# Mutations in a minibinder against a ribosomal subunit interface protein

The target, from Pseudomonadota, is a ribosomal subunit interface protein, or possibly one domain of it: MQVQLNTDKSIVGSPGLQQHVQQLLEHELKHLAKEITRIEVHLNDESSSRSGADDKRCLLEARVAKMQPFSAEHRASSIDLAINGAAEQLSRAVKSALEKTDTAAKRAVSIKHMDHGQAPE

The starting design is an 88-residue minibinder: SKYYLGNIILPKKYAKEVEKALKKEAKKLGAELEIEEDDEGYVDYTVVAEIKSEEEAEEIIDALVAVVREILDELGVGSFAYALFVVN

Here is the predicted structure of the unmutated complex.
Amino acid sequence: MQVQLNTDKSIVGSPGLQQHVQQLLEHELKHLAKEITRIEVHLNDESSSRSGADDKRCLLEARVAKMQPFSAEHRASSIDLAINGAAEQLSRAVKSALEKTDTAAKRAVSIKHMDHGQAPE
Amino acid sequence: SKYYLGNIILPKKYAKEVEKALKKEAKKLGAELEIEEDDEGYVDYTVVAEIKSEEEAEEIIDALVAVVREILDELGVGSFAYALFVVN
Repeated sequence: MQVQLNTDKSIVGSPGLQQHVQQLLEHELKHLAKEITRIEVHLNDESSSRSGADDKRCLLEARVAKMQPFSAEHRASSIDLAINGAAEQLSRAVKSALEKTDTAAKRAVSIKHMDHGQAPE
Repeated sequence: SKYYLGNIILPKKYAKEVEKALKKEAKKLGAELEIEEDDEGYVDYTVVAEIKSEEEAEEIIDALVAVVREILDELGVGSFAYALFVVN
């Protein structure tokens, strides 16, 4: 999968950070590697505008073939924890959507079979 | 015809804070919510509505997500996911 990293000015973006995020997401999302083609990653440090320990935010926007992008976000005390939490949420969203898509396709076929308005008597 | 428009997934521990507002907004938009809880502590709100276009589905999902985001942001909680996938 392709990973694009965007950071706010409070987080120093670097090739090292890009590679770290890429490896982390490839590991956490390897079970969805066939479905996800691209992930945009947005990292924010909210420590100046928020009180509390969970001041790192990760937003993932994932492109799944033939579907609108999936979004997942998580706030945590470190960037790694924020990324991991967002990846877990993204995985739940993708799996749920694929299940619903498969169920709807099966229901449409079943309805077509049963919707004979001219059943013989 | 009714369509599945998308879903919104968030931790169950915040569901009480969100669900009432989400149901109110869905009713205002003419949409229904199918609610499923999993054993990992998450709630999945699947949005169902009669729509005339994919654009109408996007408007409904965007409005529902905005409600969720506003409440979770106010609570200092930012763990949720959502998708638009319009199927019937």

The site combines a target helix (Q89 to R107), a neighboring strand (F70 to R75) and nearby loops. The binder's fourth strand pairs with that target strand, while side chains from its first three strands meet the helix. All structures here are modeled, so every effect on binding is a prediction rather than a measurement. Each variant is compared with the baseline, the best design up to that point.

## Y4→R + F80→L

With Y4→R + F80→L, predicted binding is stronger, and the variant becomes the baseline. Binder Y4 lay against target A104 and R107, hydrogen-bonding to the latter, whereas R4 only grazes target K100. Leucine preserves phenylalanine's packing and backbone pairing with target E73. Neither change clearly explains the gain.

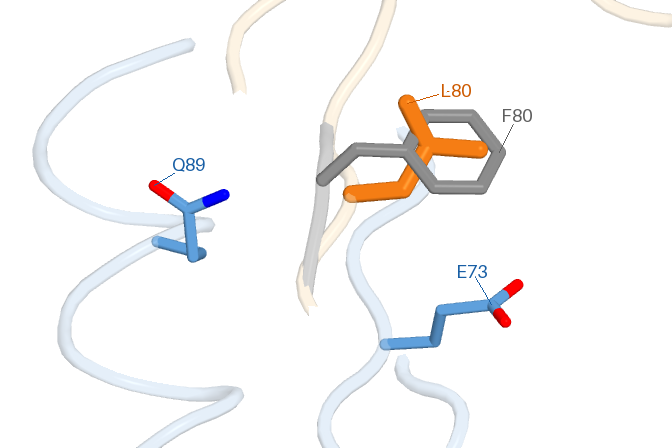
F80→L near target E73 and Q89, with the old side chain gray, the new one orange and target residues blue. Dashes in these pictures mark polar contacts in a single prediction; the text goes by what most predictions agree on, which may be fewer bonds.

## E40→D + L80→F

E40→D + L80→F is expected to be a weaker binder and is set aside. The shorter acid still forms a salt bridge with target R92, and phenylalanine still meets target E73. Binder S79 loses its hydrogen bond to target Q89, a possible cost that cannot be assigned to either mutation.

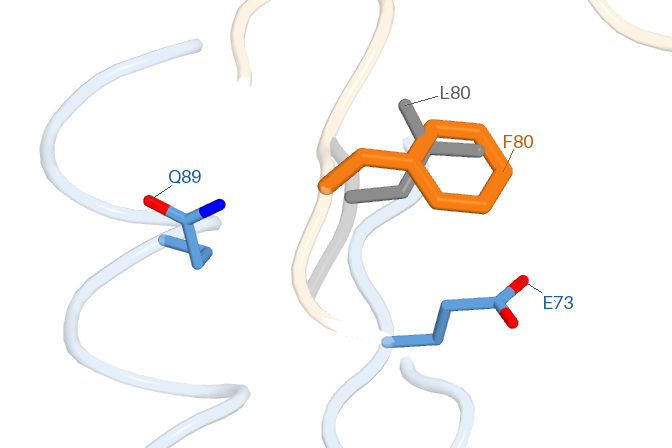
L80→F beside target E73 and Q89.

## D44→H

Predicted binding is stronger with D44→H, which joins the baseline. On the binder's third strand, aspartate hydrogen-bonded to target S96 and paired with target K100. Histidine instead rests against target R92, while binder E36 takes up a salt bridge to K100. The ring may add useful packing without leaving the lysine uncompensated.

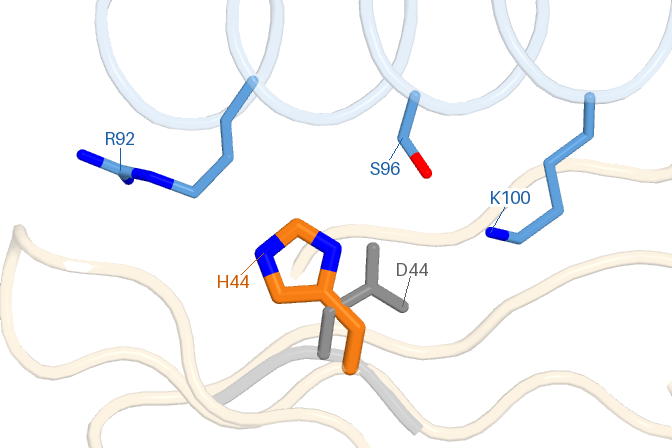
D44→H with target R92, S96 and K100.

## V86→I

V86→I leaves predicted binding essentially unchanged and is not kept. Neither side chain at this binder loop position holds a persistent target contact, so the extra carbon probably has little to engage.

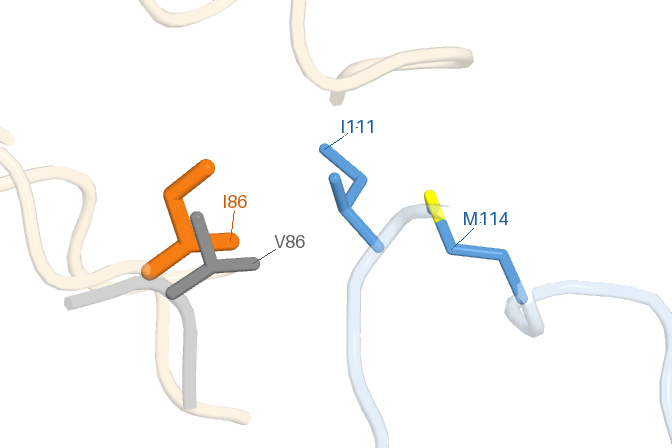
V86→I with target I111 and M114.

## E40→M

E40→M makes predicted binding much weaker, and the baseline stands. Glutamate in this binder loop formed a salt bridge with target R92, which uncharged methionine merely brushes. As the only mutation, it suggests that this charge pair matters greatly.

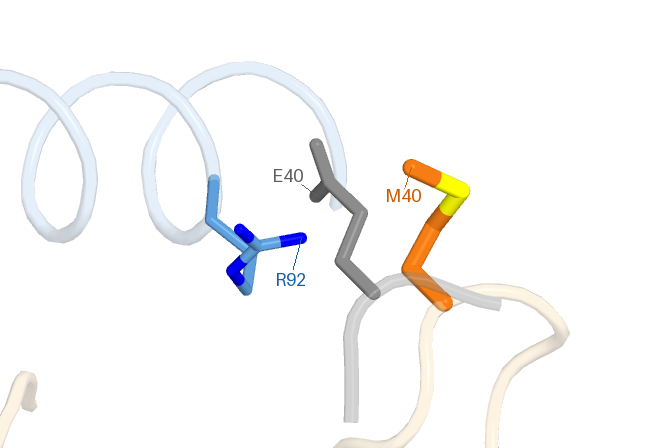
E40→M beside target R92.

## E40→V + Y42→E

The variant E40→V + Y42→E is expected to be a far weaker binder and is dropped. It removes both the acid facing target R92 and the third-strand ring covering target Q89 and R92. The new glutamate apparently cannot compensate, though the binder's placement is too uncertain to assign contacts.

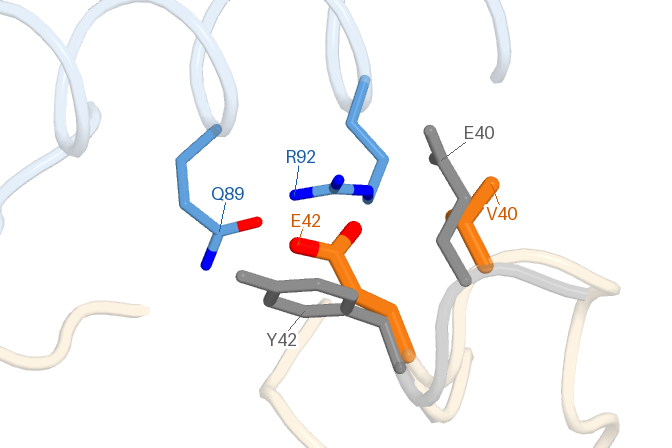
E40→V + Y42→E laid onto the earlier design's pose, with target Q89 and R92.

## R4→L + L80→P

After R4→L + L80→P, predicted binding is much weaker, so neither is retained. Binder L4 escapes arginine's proximity to the like-charged target R107 but finds no lasting partner. Proline, lacking an amide hydrogen, loses the backbone pairing with target E73. The binder shifts and its G78 separates from target R75, consistent with a disrupted strand edge.

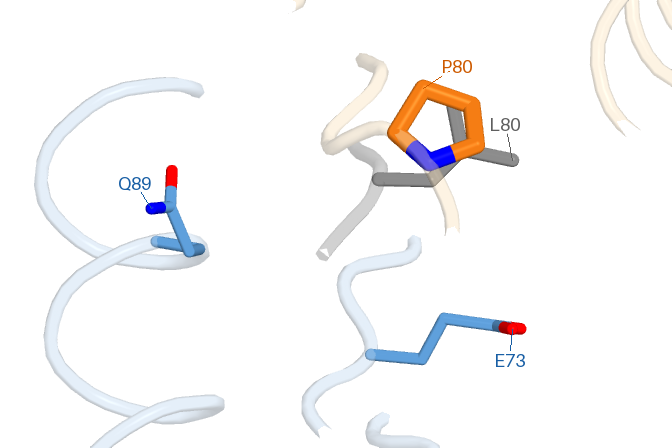
L80→P near target E73 and Q89.

## D73→E + A81→V

D73→E + A81→V gives much weaker predicted binding and is discarded. D73, on the binder's second helix, paired with target R75, while binder A81 fitted against target A72 and Q89. The variant has no reliable modeled placement. Valine may crowd the alanine's space, but the longer acid could also contribute.

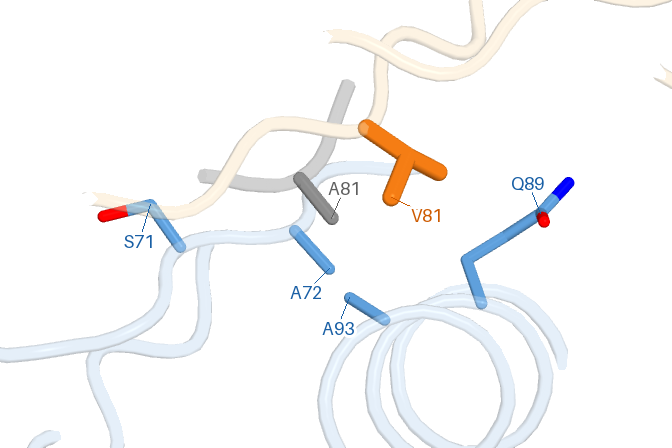
A81→V among target S71, A72, Q89 and A93.

## Y3→D + D73→L

With Y3→D + D73→L, the design is expected to be a much weaker binder, and the baseline stays. Binder position 3 has no stable target contact in either form. Leucine gives up the salt bridge to target R75 and only skims R75 and R50, plausibly a poor trade on this basic patch.

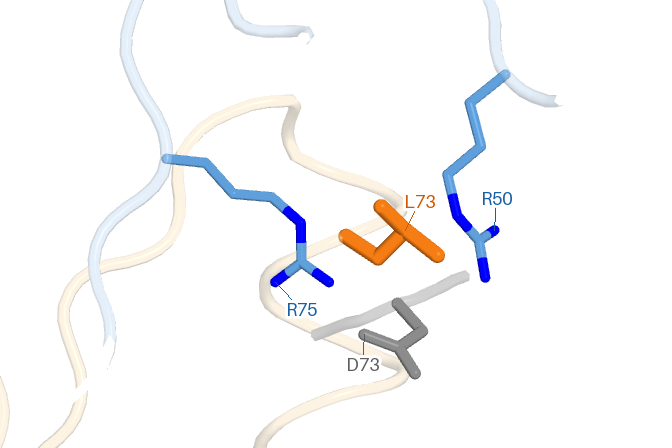
D73→L near target R50 and R75.

## G78→Y + S79→V

Predicted binding is far weaker for G78→Y + S79→V, which is not adopted. Tyrosine adds packing on target R57 and R75 and a hydrogen bond to R57, but binder D73 loses its salt bridge to R75. Valine touches target Q89 without serine's hydrogen bonds to Q89 and H74. The start of the binder's fourth strand may need small residues and polar contacts more than bulk.

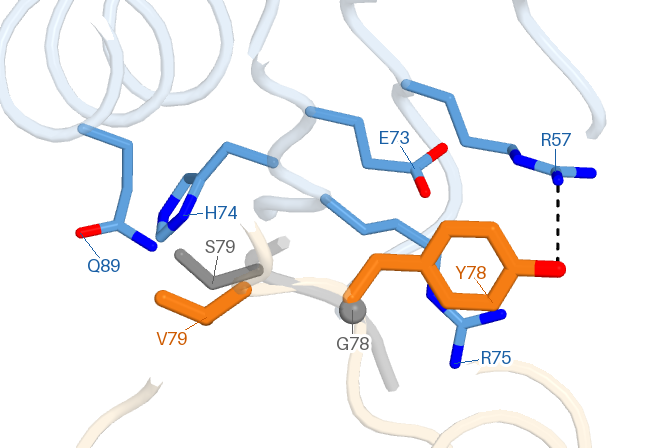
G78→Y + S79→V with target R57, E73, H74, R75 and Q89.

## Y42→R + V87→R

Y42→R + V87→R yields much weaker predicted binding and goes no further. Binder Y42 covered target Q89 and R92, and binder V87 lay against target T101 and A104. No dependable pose emerges, so repulsion between the new arginines and this basic helix remains conjecture.

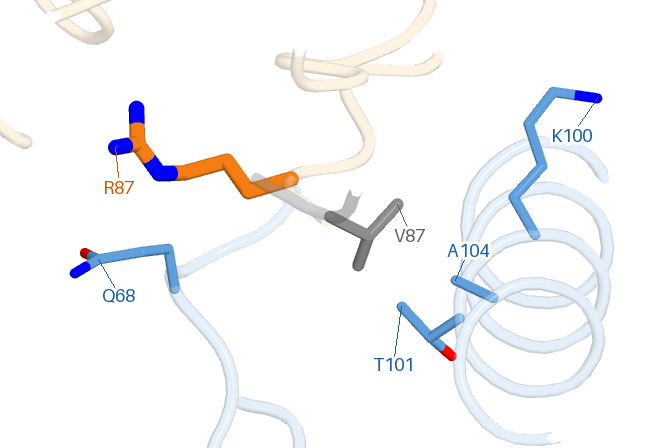
V87→R laid onto the earlier design's pose, with target Q68, K100, T101 and A104.

## Y3→K + E54→K

For Y3→K + E54→K, predicted binding is about the same, and the baseline is unchanged. Binder position 3 again has no regular target partner. Lysine on the binder's second helix forfeits glutamate's hydrogen bond to target Q68, suggesting that this bond is dispensable or its loss is offset.

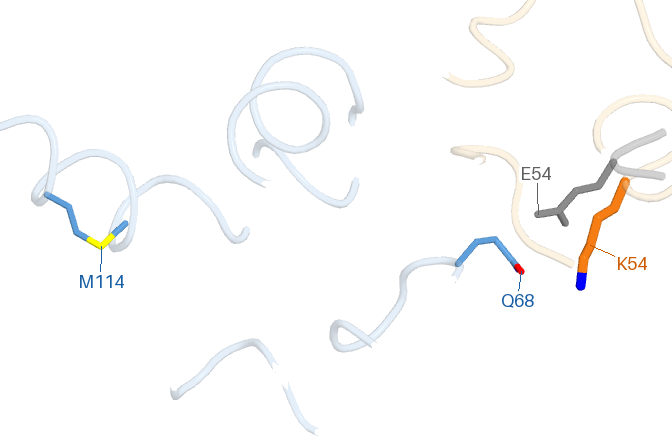
E54→K with target Q68 and M114.

## R4→Q + I51→K

R4→Q + I51→K makes little difference to predicted binding and is not carried forward. Glutamine removes the binder's positive charge near target R107 but scarcely reaches target K100. Binder loop position 51 has no sustained target contact either way. Arginine thus seems inessential at position 4.

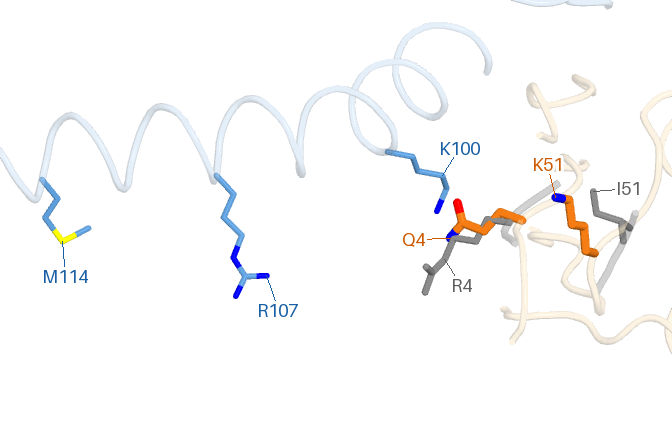
R4→Q + I51→K with target K100, R107 and M114.

## N7→L + V87→M

N7→L + V87→M is expected to be a stronger binder and becomes the baseline. On the binder's first strand, leucine exchanges asparagine's hydrogen bond to target S96 for packing against S96 and A97. Methionine rests on target K66 and M67, whereas valine met T101 and A104. Better nonpolar contact may explain the gain, though neither mutation is isolated.

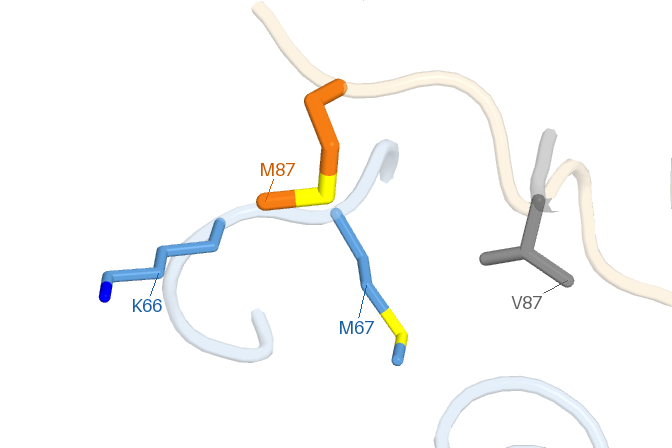
V87→M near target K66 and M67, with the old binder laid onto the new pose.

## E40→D + A81→V

Under E40→D + A81→V, predicted binding is much weaker, and neither is kept. Aspartate still pairs with target R92, and valine still contacts target A72 and Q89. However, the binder moves, and its I9 loses a backbone hydrogen bond to Q89. Both variants containing V81 suffer large losses, which points to crowding without proving it.

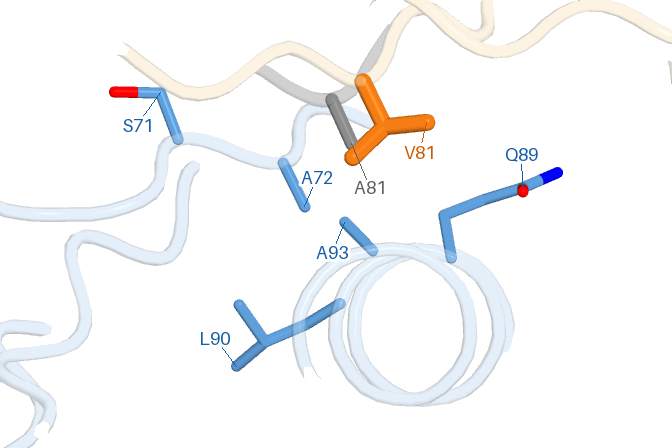
A81→V among target S71, A72, Q89, L90 and A93.

## L80→Y + V86→F

L80→Y + V86→F is expected to be a far weaker binder, so the baseline holds. Tyrosine adds a hydrogen bond to target E73, while phenylalanine grazes target T101 instead of Q68. Binder I9 loses its backbone bond to target Q89, and binder H44 its packing on target R92. The larger rings may unsettle contact with the target helix.

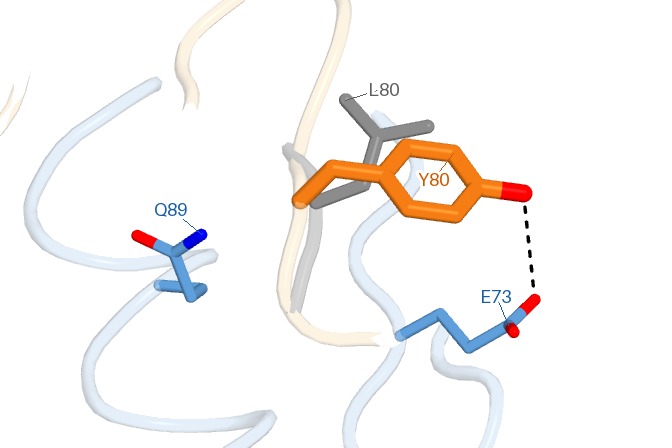
L80→Y beside target E73 and Q89.

## L80→M + F85→W

With L80→M + F85→W, predicted binding is weaker, and the variant is set aside. Methionine preserves the contacts with target E73. Binder F85 nestled against target A97, K100 and T101, but tryptophan retains only A97. The binder shifts and its L7 leaves target S96 and A97, perhaps because the indole is too large.

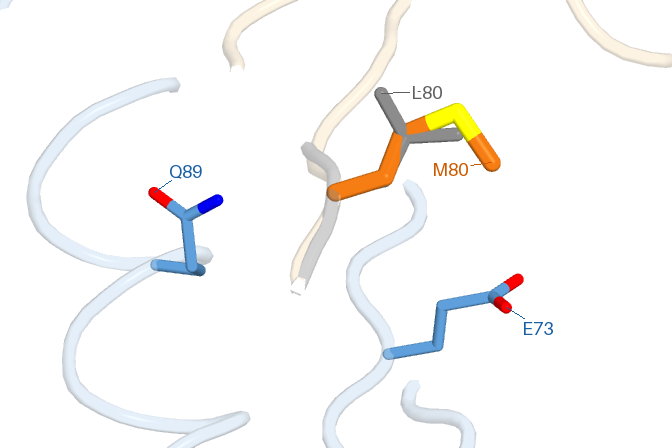
L80→M beside target E73 and Q89.

## The resulting design and what the target favors

The best design carries Y4→R + N7→L + D44→H + F80→L + V87→M. Its modeled interface is confident, and predicted binding is much stronger than at the start.

Its sequence is: SKYRLGLIILPKKYAKEVEKALKKEAKKLGAELEIEEDDEGYVHYTVVAEIKSEEEAEEIIDALVAVVREILDELGVGSLAYALFVMN

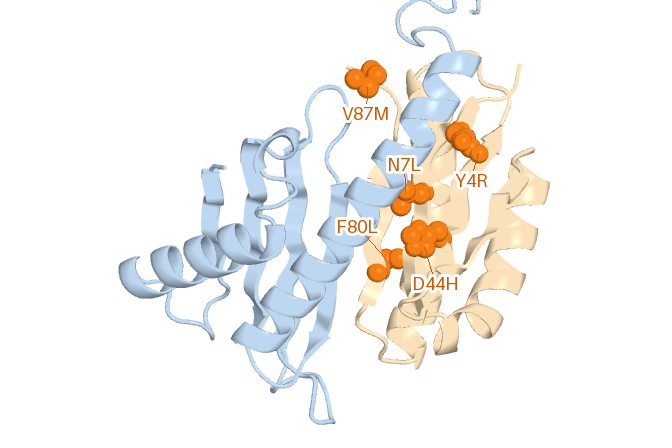
The whole final complex, with the target pale blue, the binder pale orange and side chains that differ from the start as orange spheres.

The predictions favor backbone pairing between binder residues 78 to 82 and target S71 to R75, with glycine at 78, serine at 79, leucine at 80 and alanine at 81. They also favor binder acids facing the target's basic residues: E40 most clearly, alongside D38 at target R92, E36 at target K100 and possibly D73 near target R75.

On the target helix, the favored packing comes from binder L7, I9, Y42, H44 and F85, while binder M87 reaches the target's K66–M67 loop. Only H44 is an individually isolated gain, and in the final model it also hydrogen-bonds to target S96.

The predictions disfavor removing the charge at binder position 40. Less certainly, because the mutations came in pairs, they argue against proline at 80, added bulk at 78, 81 or 85, leucine at 73, and charged replacements for Y42.